Mutational analysis of a minibinder designed against TsaE

The target was the gammaproteobacterial tRNA threonylcarbamoyladenosine biosynthesis protein TsaE: MKKYLPSTEATEQFGAALWTLLPEKGVIFLQGDLGMGKTTLVRGFLRASGFKGAVKSPTFTLVEEYTLGERKIFHFDLYRLNDPEELEWIGIRDYFEQNCLCFIEWAERGTGFLPQPELIISLTAEGLGRNIRFNTVSHD

The starting design was a three-helix minibinder of 63 residues: MSSELEELRRLLRARLKIMFGDDADDEEAIERFAEVMAKRMLEDPGWRDSLRKLREALKAAAQ

Backbone model:
């Protein structure tokens, strides 16, 4: 299933809608080229949660952490990952054991070291806007 | 199928319809995603608070 997002505001509003859809714990893969609105989507999600701080792209930091009372949201970007084994060096398994929801951009860079996602979300260019898709995740 | 699974599937389907609209071409895809997501979410014992949150959000959206 697919929806056209004509603007950054529409992308953020769609992200806000994810707050009531996504589980409190699990992994979400975000797919799309650089600049397709993946961080904007996460910003919308966090705004809906009541988070008031800055929402920054994790491209250079690998991970950004957001605390929402007793819950945590982690936003990873693996774009700069050279070797998937680097995920073991940072102890990424400890993140997945927490009561947290993890958004992971460029998850293919971490192949073999990531859990199966609950949902894969794709953003692609269409004209001046973006198409957002939910992709089926096979667990069997 | 458990009543918890059916409730979660129904709530997810309703939310997905709001997010993606009522396009007939999307209906089967929405149902399939709701089923897959509900099964996965029910397997995680931490899901009860998320169900309550989903119900509350659907009530607010229907105002």
């Amino acid at each position: 299933m697919k929806k056209y997002l004509p603007s950054t505001e529409a992308t953020e509003q769609f992200g806000a809608a994810l707050w009531t859809l996504l589980p409190e714990k699990g992994v979400i893969f975000l797919q799309g080229d650089l600049g397709m609105g993946k961080t904007t989507l996460v910003r919308g999600f966090l705004r809906a949660s009541g988070f008031k701080g800055a929402v920054k792209s994790p491209t250079f930091t690998l991970v950004e952490e957001y605390t929402l009372g007793e819950r945590k949201i982690f936003h990873f970007d693996l774009y700069r990952l050279n070797d998937p084994e680097e995920l073991e060096w940072i102890g990424i398994r400890d993140y997945f054991e927490q009561n947290c929801l993890c958004f992971i951009e460029w998850a293919e860079r971490g192949t073999g070291f990531l859990p199966q996602p609950e949902l894969i979300i794709s953003l692609t260019a269409e004209g001046l806007g973006r198409n957002i898709r939910f992709n089926t995740v096979s667990h069997d | 199928m458990s009543s918890e699974l059916e409730e979660l599937r129904r709530l997810l389907r309703a939310r997905l319809k709001i997010m993606f609209g009522d396009d007939a071409d999307d209906e089967e895809a929405i149902e399939r995603f709701a089923e897959v997501m509900a099964k996965r979410m029910l397997e995680d014992p931490g899901w009860r608070d998320s169900l309550r949150k989903l119900r509350e959000a659907l009530k607010a959206a229907a105002q």

The site on TsaE comprised a helix bearing Phe14, Ala17, Trp19, Thr20 and Leu21, the following loop from Leu22 to Lys25, and strand residues including Met1, Lys3, Leu119, Phe134 and Thr136. The starting binder met it with Leu16, Met19 and Phe20 from helix 1 and Phe33 and Met37 from helix 2, while its Arg40 formed a salt bridge with target Glu118. Helix 3 lay along the end of the target helix and its loop.

Nothing was measured: the structures were computed, and every statement about binding was inferred from them. Each design was made from, and compared with, the best one so far, termed the baseline.

The L16D+F33L design ranked far lower than the starting sequence. Binder Leu16 had rested against target Met1, Leu21 and Phe134, and binder Phe33 against an overlapping patch that included Leu119. No reliable bound arrangement emerged for the mutant. A short carboxylate on a nonpolar surface and the loss of a broad ring could each have been costly, but their effects were not separated.

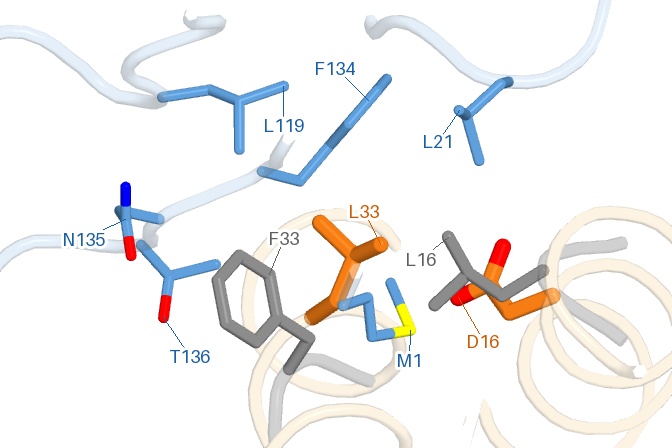
Binder mutations L16D+F33L near target Met1, Leu21, Leu119 and Phe134, with old side chains in gray, new ones in orange and target residues in blue. In every panel, a dashed line is a polar contact in that particular model; a bond that most other predictions lack is treated as absent in the text.

K53R, in helix 3, came out ahead in the prediction and became the baseline. The binder's lysine had touched target Trp19 while lying near the likewise positive target Arg71. Arginine reached both Trp19 and Thr20 of the target, and binder Trp47 and Ser50 gained contacts with the same helix, although binder Arg15 and Leu16 lost some. Better seating of helix 3 was a possible explanation. Relief of repulsion was less convincing, since the arginine also lay near target Arg71 in later models.

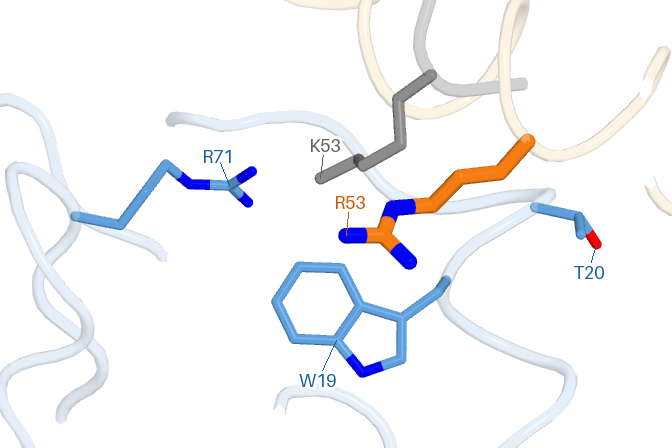
Binder mutation K53R beside target Trp19, Thr20 and Arg71.

With M19Q+D26G, predicted affinity decreased sharply. Binder Met19 had covered target Phe14, Ala17 and Leu21, and binder Asp26, in the loop after helix 1, had touched target Met1 and hydrogen-bonded to the backbone of target Lys2. The mutant could not be placed with confidence. A polar amide probably suited the hydrophobic patch poorly, though glycine could equally have loosened the loop.

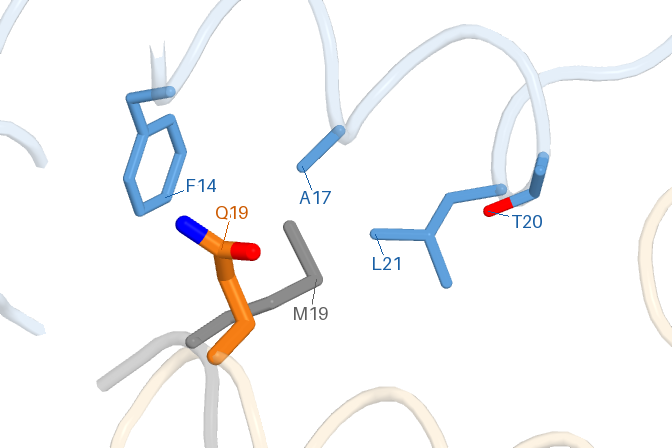
Binder mutation M19Q with target Phe14, Ala17, Thr20 and Leu21.

L12Q+R15Y ranked far higher, and both helix 1 mutations were carried forward. Binder Leu12 had only grazed target Leu21, whereas glutamine lay against it and hydrogen-bonded to its backbone. At binder position 15, arginine's hydrogen bond to target Thr20 gave way to a tyrosine lying across target Ala17, Thr20 and Leu21. The binder also shifted, bringing its Leu16 onto target Phe134 and its Phe33 onto target Leu21. The amide and ring appeared to complement the polar backbone and nonpolar face of the target helix, but neither could be credited alone.

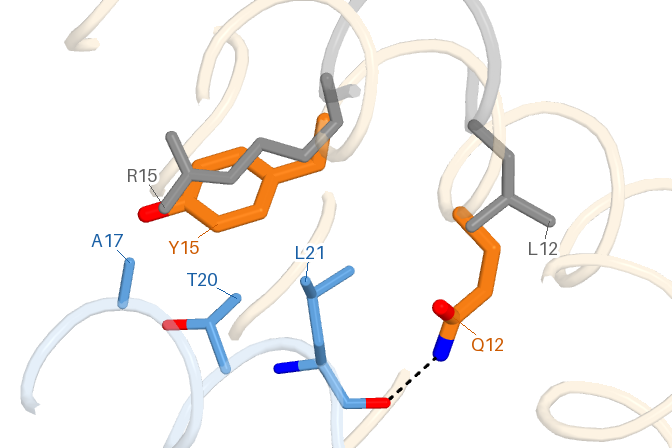
Binder mutations L12Q+R15Y alongside target Ala17, Thr20 and Leu21.

The Q12F+D44G design came out behind this new baseline in the prediction. Phenylalanine kept contact with target Leu21 but could not supply the hydrogen bond. Binder Asp44, in the loop before helix 3, had touched target Pro23 and bonded to the backbone of target Glu24 and Lys25, while glycine made no lasting contact. Either loss of hydrogen bonding could have accounted for the decline.

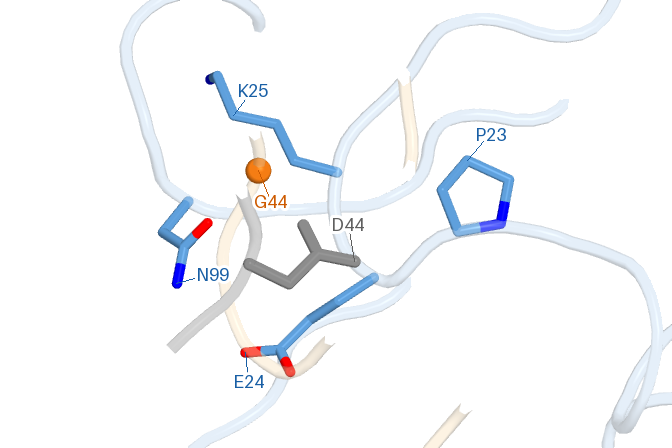
Binder mutation D44G near target Pro23, Glu24, Lys25 and Asn99.

D23Q+R32K left predicted affinity essentially unchanged and was not retained. Binder Gln23 preserved the loop's contact with target Lys3 and added a hydrogen bond to the backbone of target Tyr4. Binder Lys32 similarly stayed against target Thr136 and bonded to its backbone. These new bonds may have done little more than replace bonds to water.

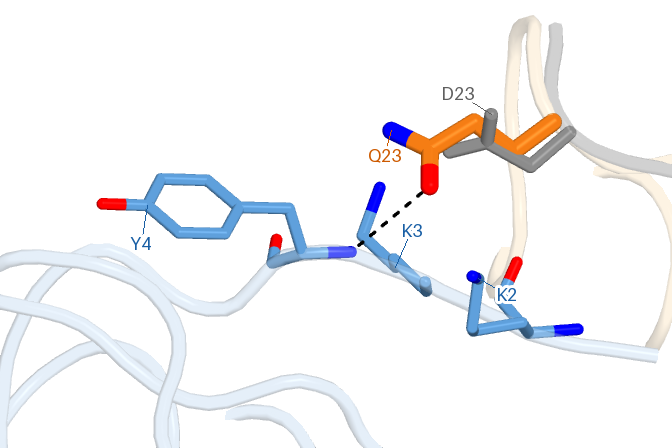
Binder mutation D23Q with target Lys2, Lys3 and Tyr4.

In helix 2, F33M+V36Q ranked level with the baseline, which stayed in place. Methionine maintained the ring's contacts with target Leu119 and Phe134, and exchanged target Leu21 for Met1 and Thr136. Glutamine traded valine's contacts with target Glu118 and Thr136 for a bond to the Glu118 backbone. An aromatic ring thus seemed dispensable at binder position 33, at least in this pairing.

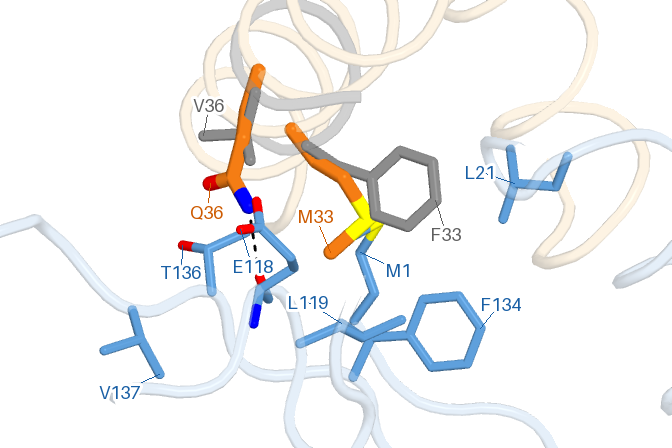
Binder mutations F33M+V36Q among target Met1, Leu21, Glu118, Leu119, Phe134 and Thr136.

F33K alone caused a large decrease in predicted affinity. Binder Phe33 had sat among target Leu21, Leu119 and Phe134, and with lysine there the prediction yielded no dependable complex. Lysine is flexible like methionine, so the likely difficulty was burying its charge among hydrophobic side chains.

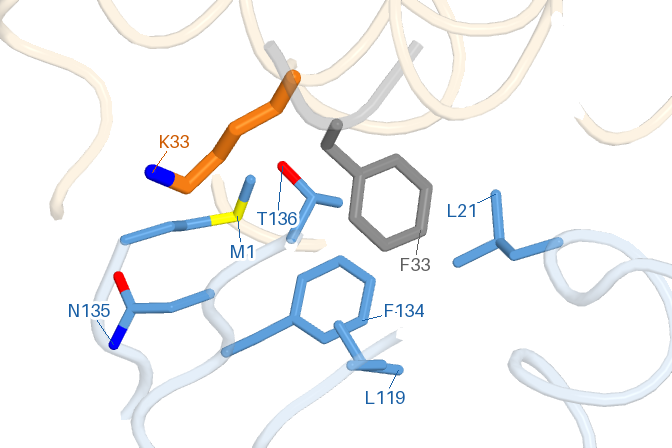
Binder mutation F33K facing target Met1, Leu21, Leu119 and Phe134.

M41I made no appreciable difference to the ranking and was not kept. Both side chains touched target Pro23 from helix 2, although binder Met37 lost its contact with that proline. One nonpolar residue apparently served about as well as the other.

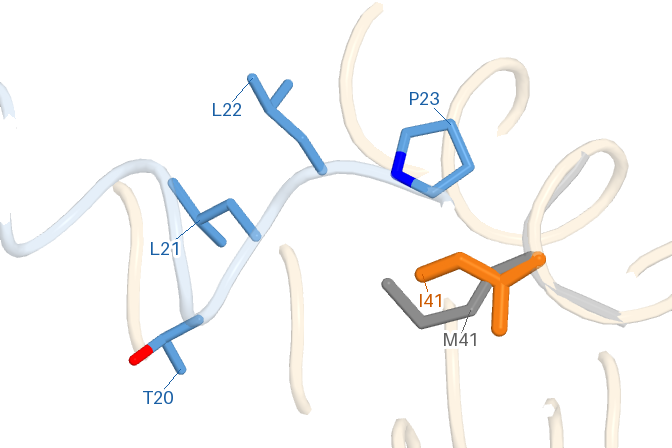
Binder mutation M41I beside target Thr20, Leu21, Leu22 and Pro23.

The K17R design also ranked alongside the baseline without replacing it. Neither side chain engaged the target consistently from this helix 1 position, and the positive charge was conserved.

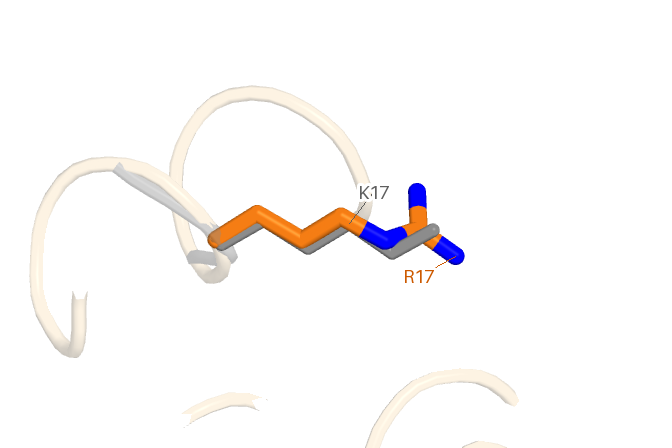
Binder mutation K17R, with no target residue close enough to be drawn.

Predicted affinity increased with M19V+S50A, which became the baseline. The smaller valine kept methionine's contacts with target Phe14 and Ala17 but relinquished target Leu21, which binder Leu16 now reached. Binder position 50 had no persistent target contact before or after. Valine may have let helix 1 settle more snugly, or alanine may have stabilized helix 3; the contacts did not decide between these readings.

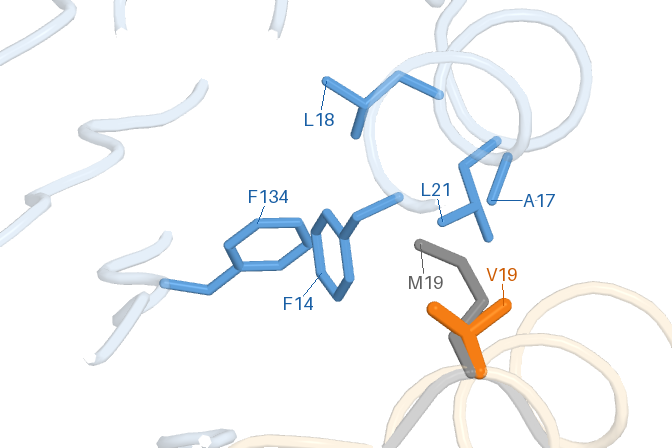
Binder mutation M19V with target Phe14, Ala17, Leu18, Leu21 and Phe134.

M41L+D44Y fell far behind in the prediction. Binder Met41 had by now spanned target Leu21, Leu22 and Pro23, but leucine reached only the proline. Tyrosine leaned on target Lys25 without aspartate's bonds to the loop backbone, and binder Val36 and Met37 lost contact with target Glu118. Since isoleucine had been tolerated at position 41, losing binder Asp44 was the likelier cause, though this was not isolated.

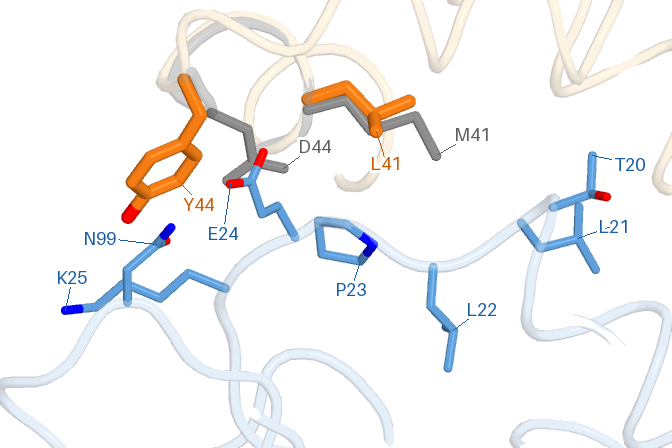
Binder mutations M41L+D44Y along target Leu21, Leu22, Pro23, Glu24 and Lys25.

V36W ranked lower than the baseline. Binder Val36 had fitted against target Glu118, Thr136 and Ser138, whereas tryptophan hydrogen-bonded to target Glu118 and His139 and rested on the latter. Despite some gains elsewhere, binder Leu16, Phe33 and Met37 parted from target Phe134, Leu21 and Leu22, respectively. The bulky indole seemed to disturb the neighboring hydrophobic fit.

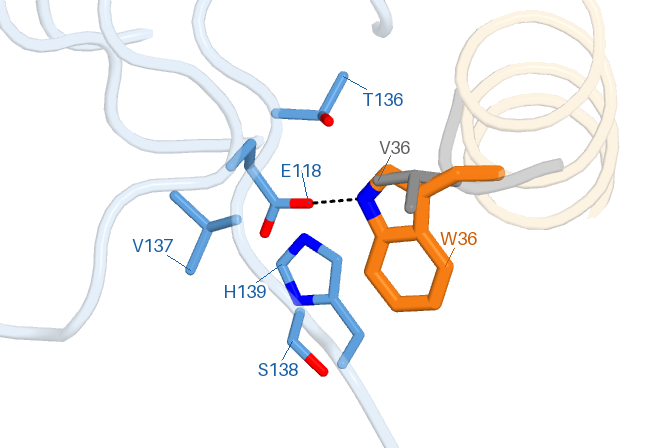
Binder mutation V36W near target Glu118, Thr136, Ser138 and His139.

With F20M+R32L, predicted affinity held steady and the baseline was retained. Binder Met20 covered target Lys2, Lys3, Phe14 and Phe134 as phenylalanine had, losing target Met1 but adding a backbone hydrogen bond to target Lys3. Leucine took over arginine's contact with target Thr136. Largely preserved coverage probably explained the even result.

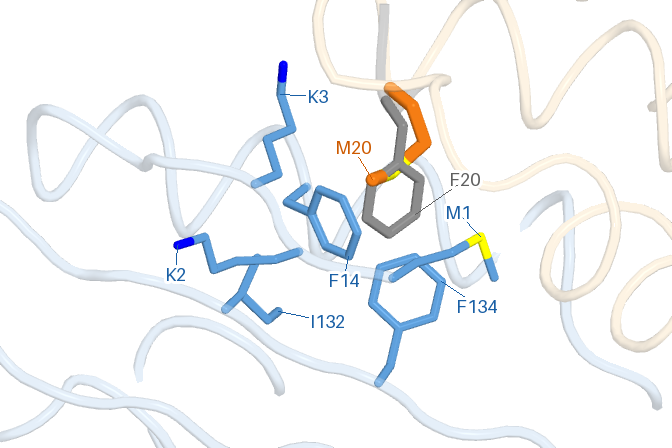
Binder mutation F20M among target Met1, Lys2, Lys3, Phe14 and Phe134.

L16E+R53K came out about even in the prediction and was not adopted. Glutamate only brushed target Met1 and Leu21 and lacked leucine's contact with target Phe134. Binder Lys53 stayed against target Trp19 and near target Arg71, adding a hydrogen bond to the Trp19 backbone. New contacts from binder Val19 and Asp26 may have compensated, but the contacts did not fully explain why adding this charge and reversing K53R cost so little.

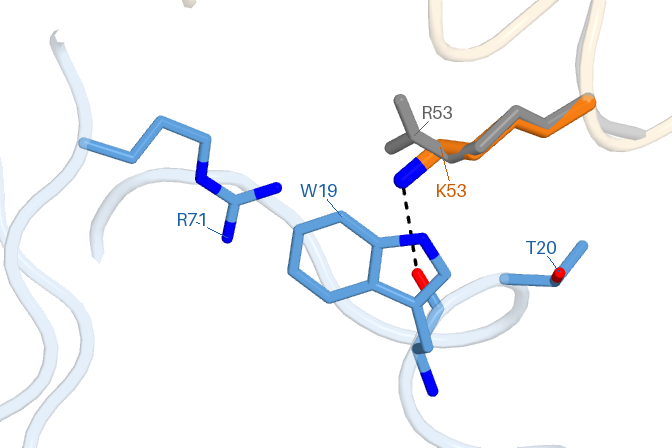
Binder mutation R53K beside target Trp19, Thr20 and Arg71.

I30R did not appreciably move the ranking, and the baseline stood. Arginine touched target Met1 from helix 2 just as isoleucine had, perhaps using its aliphatic stem while its charge remained in solvent.

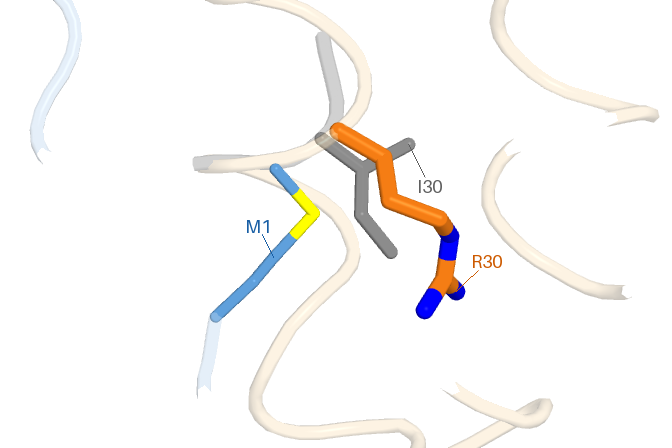
Binder mutation I30R next to target Met1.

The best design overall carried L12Q+R15Y+M19V+S50A+K53R, had a confidently predicted interface and ranked far higher than the start: MSSELEELRRLQRAYLKIVFGDDADDEEAIERFAEVMAKRMLEDPGWRDALRRLREALKAAAQ

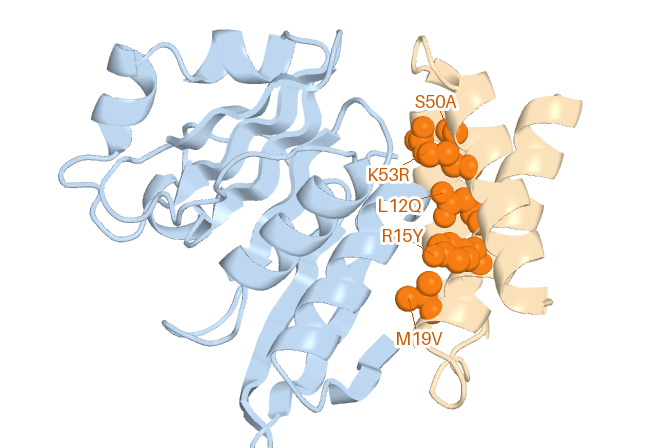
The whole final complex, with the target in pale blue, the binder in pale orange and side chains that differ from the start as orange spheres.

Taken together, the predictions favored a hydrophobic center, with binder Leu16, Val19, Phe20 and Phe33 covering target Met1, Phe14, Ala17, Leu21, Leu119 and Phe134. In paired mutations, methionine was tolerated at binder positions 20 and 33, and even glutamate at 16. Along the target helix, the predictions preferred binder Gln12 with Tyr15, combining a hydrogen bond to the backbone with an aromatic surface, and Arg53 when tested alone. Toward the target loop, the favored arrangement had nonpolar binder residues at 37 and 41, with binder Asp44 bonding to the backbone and binder Arg40 paired with target Glu118, although positions 37 and 40 were never varied.

The clearest choices to avoid, according to the predictions, were lysine at binder position 33 and a side chain as bulky as tryptophan at 36. Aspartate at 16, a polar residue at 19, and removal of the binder's Gln12 or Asp44 were also disfavored, though only on the evidence of paired mutations.